Q: The target is a MarR family transcriptional regulator from Bacteroidales: MESLCYIRNIYRLISKFEEQLQQKHELSLNEGMVLCELKNASYSSGEIANLVSLTHSNTSKVIAALEKKQLVTRIIGDTDKRKMFFSITPQGTQKVNELLCEESEIQRIAKNIESDILQEK

The starting nanobody, numbered sequentially rather than by an antibody scheme, is: QVQLQESGGGLVQAGGSLRLSCAASGRTDSLETMAWFRQTPGKEREFVAAINIKTEVTLYADSVKGRLTISRGNAKNTVSLQMNVLKPDDTAVYYCAAQILDRGDYSLYWGQGTQVTVSS

Predicted starting complex, target first:
Amino acid sequence: MESLCYIRNIYRLISKFEEQLQQKHELSLNEGMVLCELKNASYSSGEIANLVSLTHSNTSKVIAALEKKQLVTRIIGDTDKRKMFFSITPQGTQKVNELLCEESEIQRIAKNIESDILQEK
Amino acid sequence: QVQLQESGGGLVQAGGSLRLSCAASGRTDSLETMAWFRQTPGKEREFVAAINIKTEVTLYADSVKGRLTISRGNAKNTVSLQMNVLKPDDTAVYYCAAQILDRGDYSLYWGQGTQVTVSS
Repeated sequence: MESLCYIRNIYRLISKFEEQLQQKHELSLNEGMVLCELKNASYSSGEIANLVSLTHSNTSKVIAALEKKQLVTRIIGDTDKRKMFFSITPQGTQKVNELLCEESEIQRIAKNIESDILQEK
Repeated sequence: QVQLQESGGGLVQAGGSLRLSCAASGRTDSLETMAWFRQTPGKEREFVAAINIKTEVTLYADSVKGRLTISRGNAKNTVSLQMNVLKPDDTAVYYCAAQILDRGDYSLYWGQGTQVTVSS
């Protein structure tokens, strides 16, 4: 059962990263991932769910939170009235650019997690 | 109910310009998004451009980027499509569309269309 303790330590590191992301950028990890995908293109909610590997229910909650923060907006992209497309806003683009400017800190945290994994073997 | 009225279509020579306009009226309380689609005979309606009226975020089809510009009009709940450097391939009926949230479901409303003809 050392593997469960090891997994718990990884989870703790990821949780600390999520706390830092929330404190610095006011984003959850899922919110950041969705914003990064929307930086390059507009997608339907179903496409977003597939891209970030979330359930449709979780994806809808994340998109709603991003809309409330004015980082994402809905837009028409299809003749199917039940398909909602979402695009990043100028504020959302600015937020992603802030994340990219702090990429070295994100990379440092990821390397620490990877290093911890390798040291256990 | 939402009514959409298009204007500005017509005949233009290749390389020329047109400006289409669309106004939404009726129950527009939750209107946030409007778009332009086009259709040639025997084909499905093709997305052209969209705008969120409140945020002014835009989306374009790849085939029209850099030549067509959607913008919010001067009047409330209006949009325009500036069409520059027109090509014969741009010949189509252009439809205005609006999406309204109604009791948890989106309803998509269409105008009657305006003909744009680009001669070579």

A: Every structure and outcome here is a computed prediction, not a laboratory measurement.

Q: The binder's Ala35 in CDR1 and Gln99 in CDR3 both touch target Ile76, and Gln99 hydrogen-bonds to the target's Lys81 backbone. Would binding be better or worse with phenylalanine in place of Ala35 and isoleucine in place of Gln99?

A: Far worse, the prediction says, so the starting design remains the incumbent. No reliable binding pose emerges. Crowding around Ile76 is plausible, but either edit could be responsible.

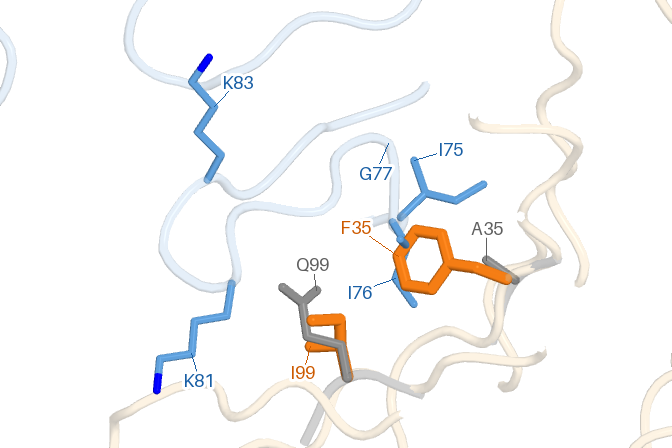
Phe35 and Ile99 overlaid on the earlier pose near target Ile76 and Lys81, with old side chains gray, new ones orange and target residues blue. Dashes in these pictures mark polar contacts in a single prediction; the text follows the consensus of the predictions, so the two can differ.

Q: In CDR2, Asn52 hydrogen-bonds to target Thr73 and the Arg74 backbone, while Leu59 rests against target Ser42 and Ile75. Is phenylalanine in place of Asn52, with valine in place of Leu59, an improvement?

A: No, it's a large predicted step backward, with no dependable placement. Lost hydrogen bonds or reduced nonpolar contact could explain it.

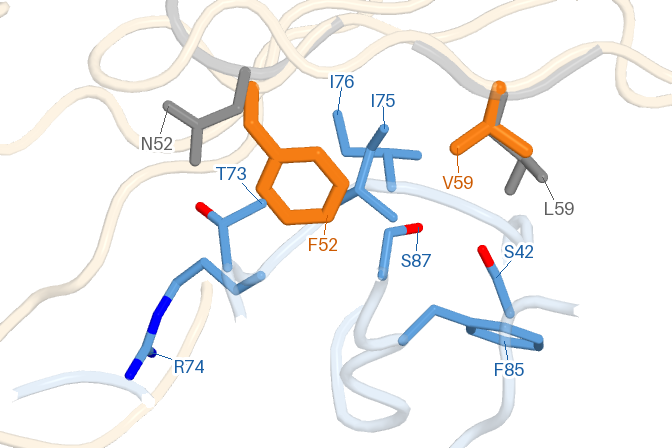
Phe52 and Val59 overlaid on the earlier pose near target Ser42, Thr73, Arg74 and Ile75.

Q: Thr33 in CDR1 lies against target Arg74, Ile75 and Ile76. Should valine in its place be avoided, together with histidine in place of Leu59, another neighbor of Ile75?

A: Yes, predicted binding drops sharply, and the pose becomes uncertain. Valine removes a hydroxyl and histidine adds polarity beside Ile75; either might matter.

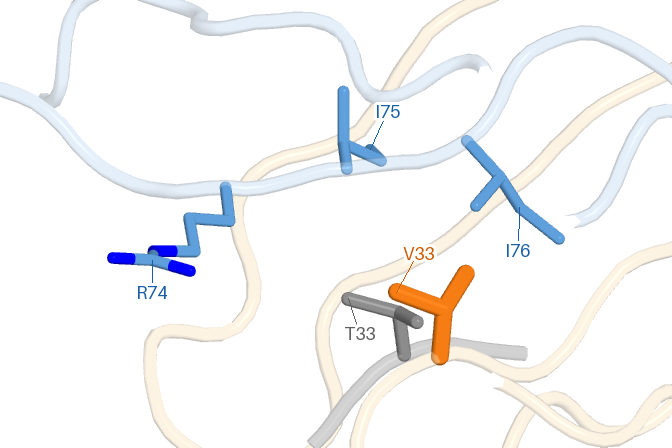
Valine in place of Thr33, beside target Arg74, Ile75 and Ile76.

Q: Met34 in CDR1 only grazes target Ile76. Would the nanobody bind better or worse with isoleucine there?

A: Worse, as modelled, with no convincing pose. So slight a contact doesn't explain the loss.

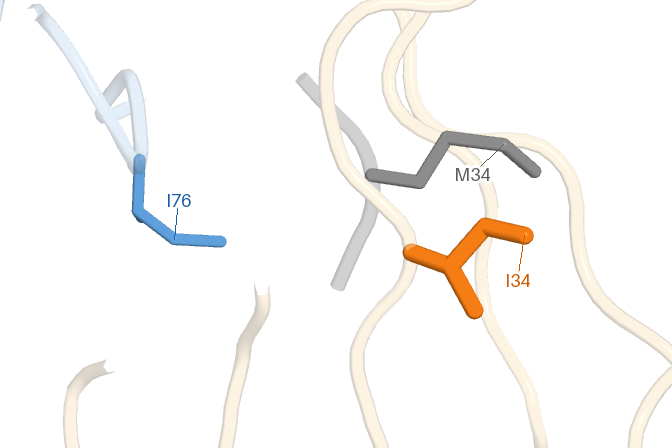
Isoleucine in place of Met34, with target Ile76.

Q: In CDR3, Tyr106 touches target Arg74 and Met84, hydrogen-bonding to the former, while Ser107 brushes target Lys81. Is tryptophan in place of Tyr106, with aspartate in place of Ser107, an improvement?

A: Yes, a predicted improvement, and this design becomes the incumbent. Trp106 keeps both neighbors without the hydrogen bond, and Asp107 forms a salt bridge with Lys81. The broader ring, the charge pairing or both may help.

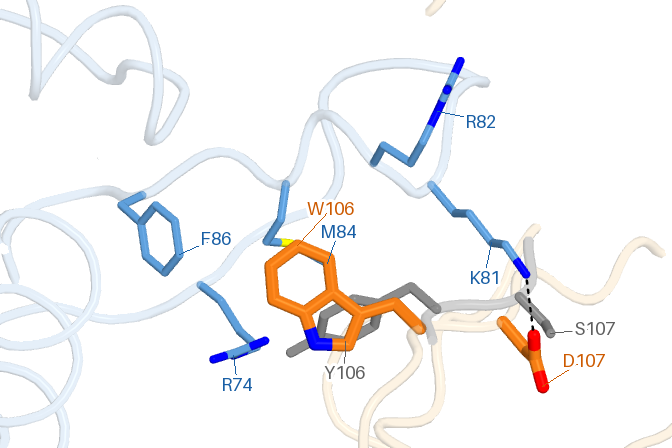
The new Trp106 and Asp107, with target Arg74, Lys81 and Met84.

Q: Leu108 in CDR3 sits against target Ile76, Thr79 and Lys81. Should glutamate in its place be avoided?

A: Yes, computed binding falls steeply, leaving no trustworthy pose. Despite Lys81, this target loop also carries Asp78 and Asp80, which may repel another acid.

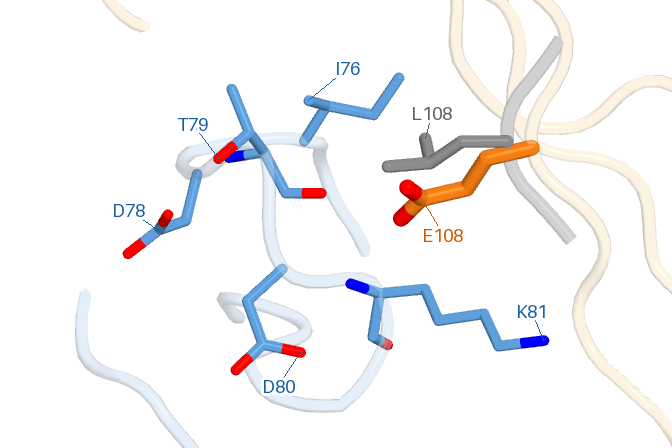
Glu108 overlaid on the earlier pose near target Asp78, Thr79, Asp80 and Lys81.

Q: Would binding be better or worse with arginine in place of that same Leu108, plus serine in place of Asp107, the partner of target Lys81?

A: Better, in the prediction, so the incumbent now carries Trp106 and Arg108, with Ser107 restored. The salt bridge goes, but Arg108 lies against target Ile76 and Lys81 and hydrogen-bonds to the backbone of Asp78 and Thr79. Binder Thr33 also gains a hydrogen bond to the Ile76 backbone. Arginine's long stem and positive tip plausibly suit this loop, though its effect isn't isolated.

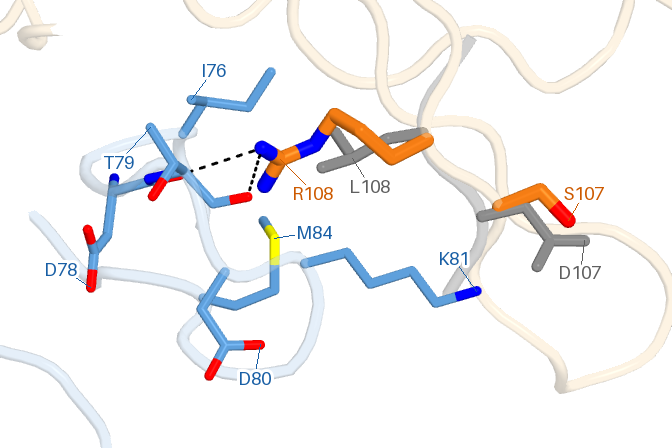
The new Arg108 and Ser107, with target Ile76, Asp78, Thr79 and Lys81.

Q: Ala97 in CDR3 hardly reaches target Ile76. Is proline in its place an improvement over the incumbent?

A: No, it's an expected step backward. Proline makes similarly little contact. Binder Thr33 and Trp106 gain contact with target Met84, while binder Glu32 loses target Arg74. These shifts offer no clear explanation; proline may strain the backbone.

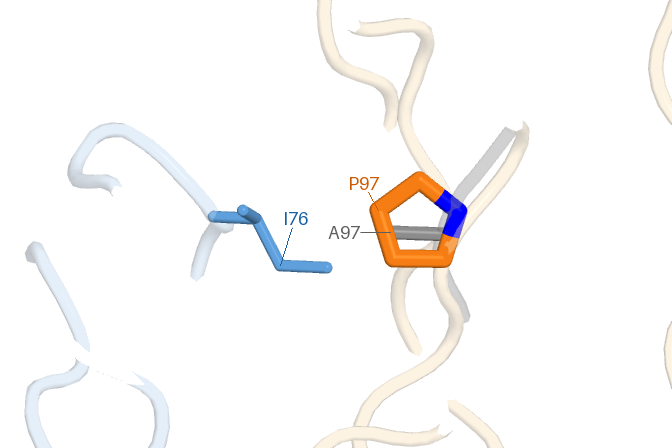
Proline in place of Ala97, with target Ile76.

Q: Binder Asn52 still hydrogen-bonds to target Thr73 and the Arg74 backbone. Should aspartate in its place be avoided?

A: Yes, predicted binding drops greatly, and no clear pose remains. Aspartate has a similar shape, but its charged side chain cannot donate a hydrogen bond, which the target backbone probably needs.

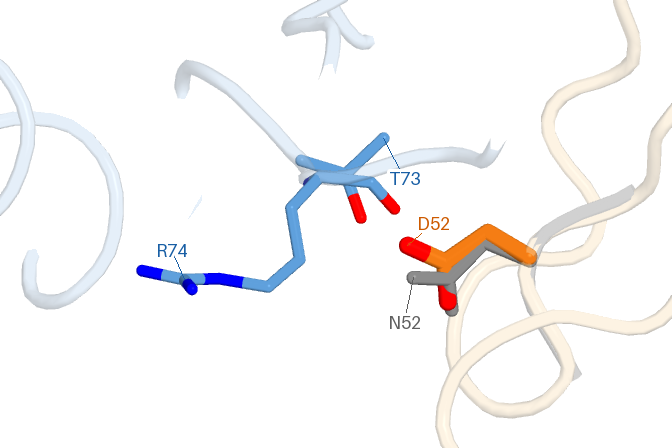
Asp52 overlaid on the earlier pose near target Thr73 and Arg74.

Q: Binder Gln99 now touches target Ile76, Lys81 and Met84, retaining its hydrogen bond to the Lys81 backbone. Would binding be better or worse with valine there?

A: Far worse, as computed, without a settled placement. Valine branches close to the backbone and may fit this space poorly, as may the earlier isoleucine.

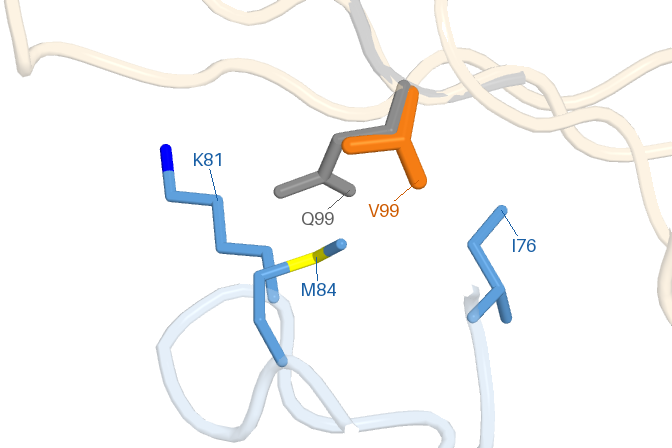
Val99 overlaid on the earlier pose near target Ile76, Lys81 and Met84.

Q: Is serine in place of Asn52, the binder's link to target Thr73 and Arg74, an improvement?

A: No, it's a predicted step backward. Serine keeps the Thr73 hydrogen bond but loses the one to the Arg74 backbone, and binder Thr55 stops resting on Thr73. Serine is probably too short to bridge both partners.

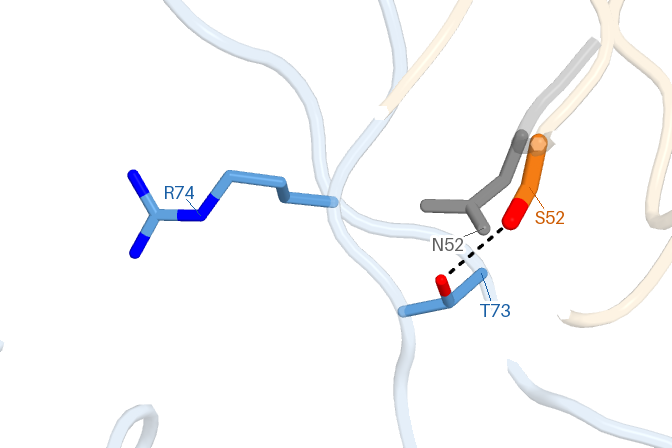
Serine in place of Asn52, with target Thr73 and Arg74.

Q: Should tyrosine in place of Gln99, amid target Ile76, Lys81 and Met84, be avoided?

A: Yes, modelled binding drops sharply. Tyrosine keeps the Ile76 contact and the Lys81 backbone bond, but the nanobody shifts. Its Phe37 and Phe47 meet target Lys81, and its Leu101 meets Arg74. Meanwhile its Glu32 leaves Arg74, and its Thr33 loses the Ile75 contact and Ile76 backbone bond. The ring seems too bulky for the original arrangement.

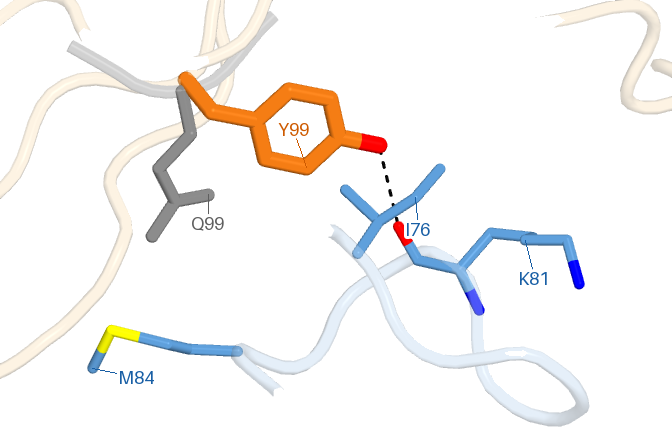
Tyrosine in place of Gln99, with target Ile76, Lys81 and Met84.

Q: Binder Thr33 touches target Ile75 and Ile76 and bonds to the latter's backbone; binder Ala35 also meets Ile76. Would binding be better or worse with lysine in place of Thr33 and glycine in place of Ala35?

A: Much worse, by prediction, with the pose unresolved. Lysine may be too long here, and glycine removes a contacting methyl group, but their effects can't be separated.

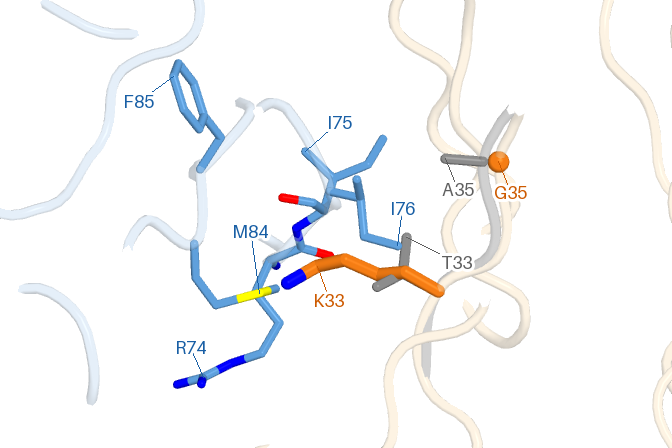
Lys33 and Gly35 overlaid on the earlier pose near target Arg74, Ile75 and Ile76.

Q: Is alanine in place of Gln99, with its target contacts at Ile76, Lys81 and Met84, an improvement?

A: Yes, a computed improvement, and Ala99 joins the incumbent. It touches Ile76 and Met84 without the Lys81 bond, while binder Arg108 loses its bond to the target's Thr79 backbone. Fit apparently matters more here than hydrogen bonding: alanine is small and glutamine can bend, whereas valine, isoleucine and tyrosine may crowd the site.

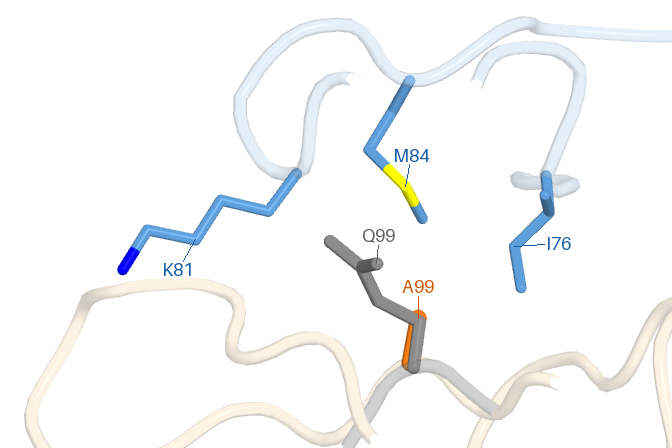
Alanine in place of Gln99, with target Ile76, Lys81 and Met84.

Q: In CDR2, Ile51 skims target Ile75, and Val57 rests on target Thr73 and Thr89. Should proline in place of Ile51, with isoleucine in place of Val57, be avoided?

A: Yes, expected binding falls a long way, and no credible pose appears. Proline could distort the binder's strand, or isoleucine could overfill its contact.

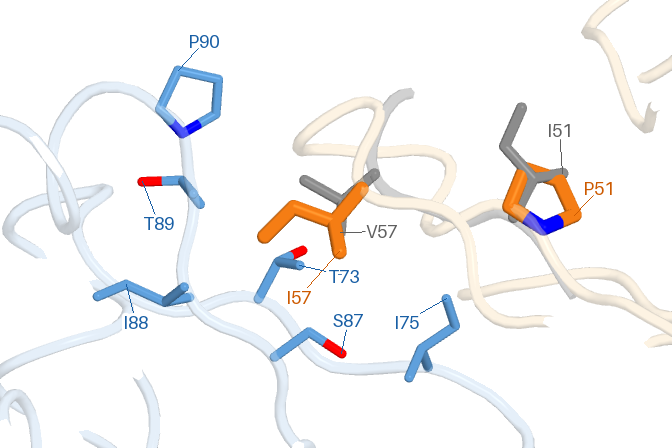
Pro51 and Ile57 overlaid on the earlier pose near target Thr73, Ile75 and Thr89.

Q: Which design is best overall?

A: The one with Ala99, Trp106 and Arg108: QVQLQESGGGLVQAGGSLRLSCAASGRTDSLETMAWFRQTPGKEREFVAAINIKTEVTLYADSVKGRLTISRGNAKNTVSLQMNVLKPDDTAVYYCAAAILDRGDWSRYWGQGTQVTVSS

It is predicted to bind far better than the start, with moderate confidence in its interface.

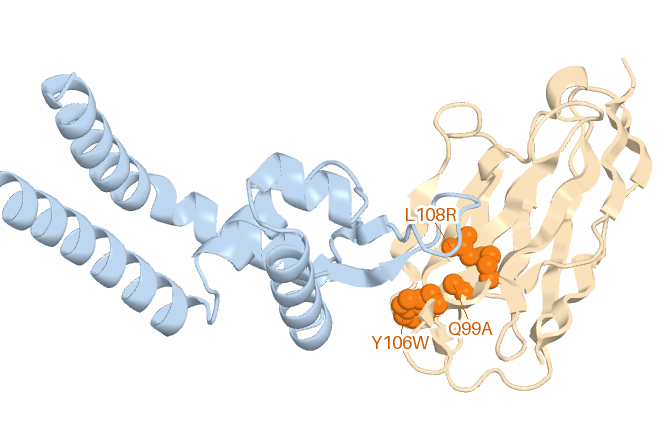
The final complex, with the target pale blue, the binder pale orange and side chains differing from the start as orange spheres.

Q: What does this target want from a binder?

A: The predictions favor a close fit along the target's Thr73 to Ile75 strand and the following loop. Target Ile76 is central, surrounded by the binder's small Thr33, Ala35, Ala50 and Ala99, along with Phe37. Framework aromatics Phe37, Phe47 and Trp110 cover target Gly77 to Thr79, while the binder's nonpolar Val57 and Leu59 rest on the strand.

They also favor hydrogen bonds to the target backbone from Thr33, Asn52 and the long, positive Arg108, plus an aromatic ring at binder position 106 against target Arg74. On the binder, they disfavor acids at 52 or 108, a shorter side chain at 52, bulk or early branching at 99, proline at 97 and isoleucine at 34.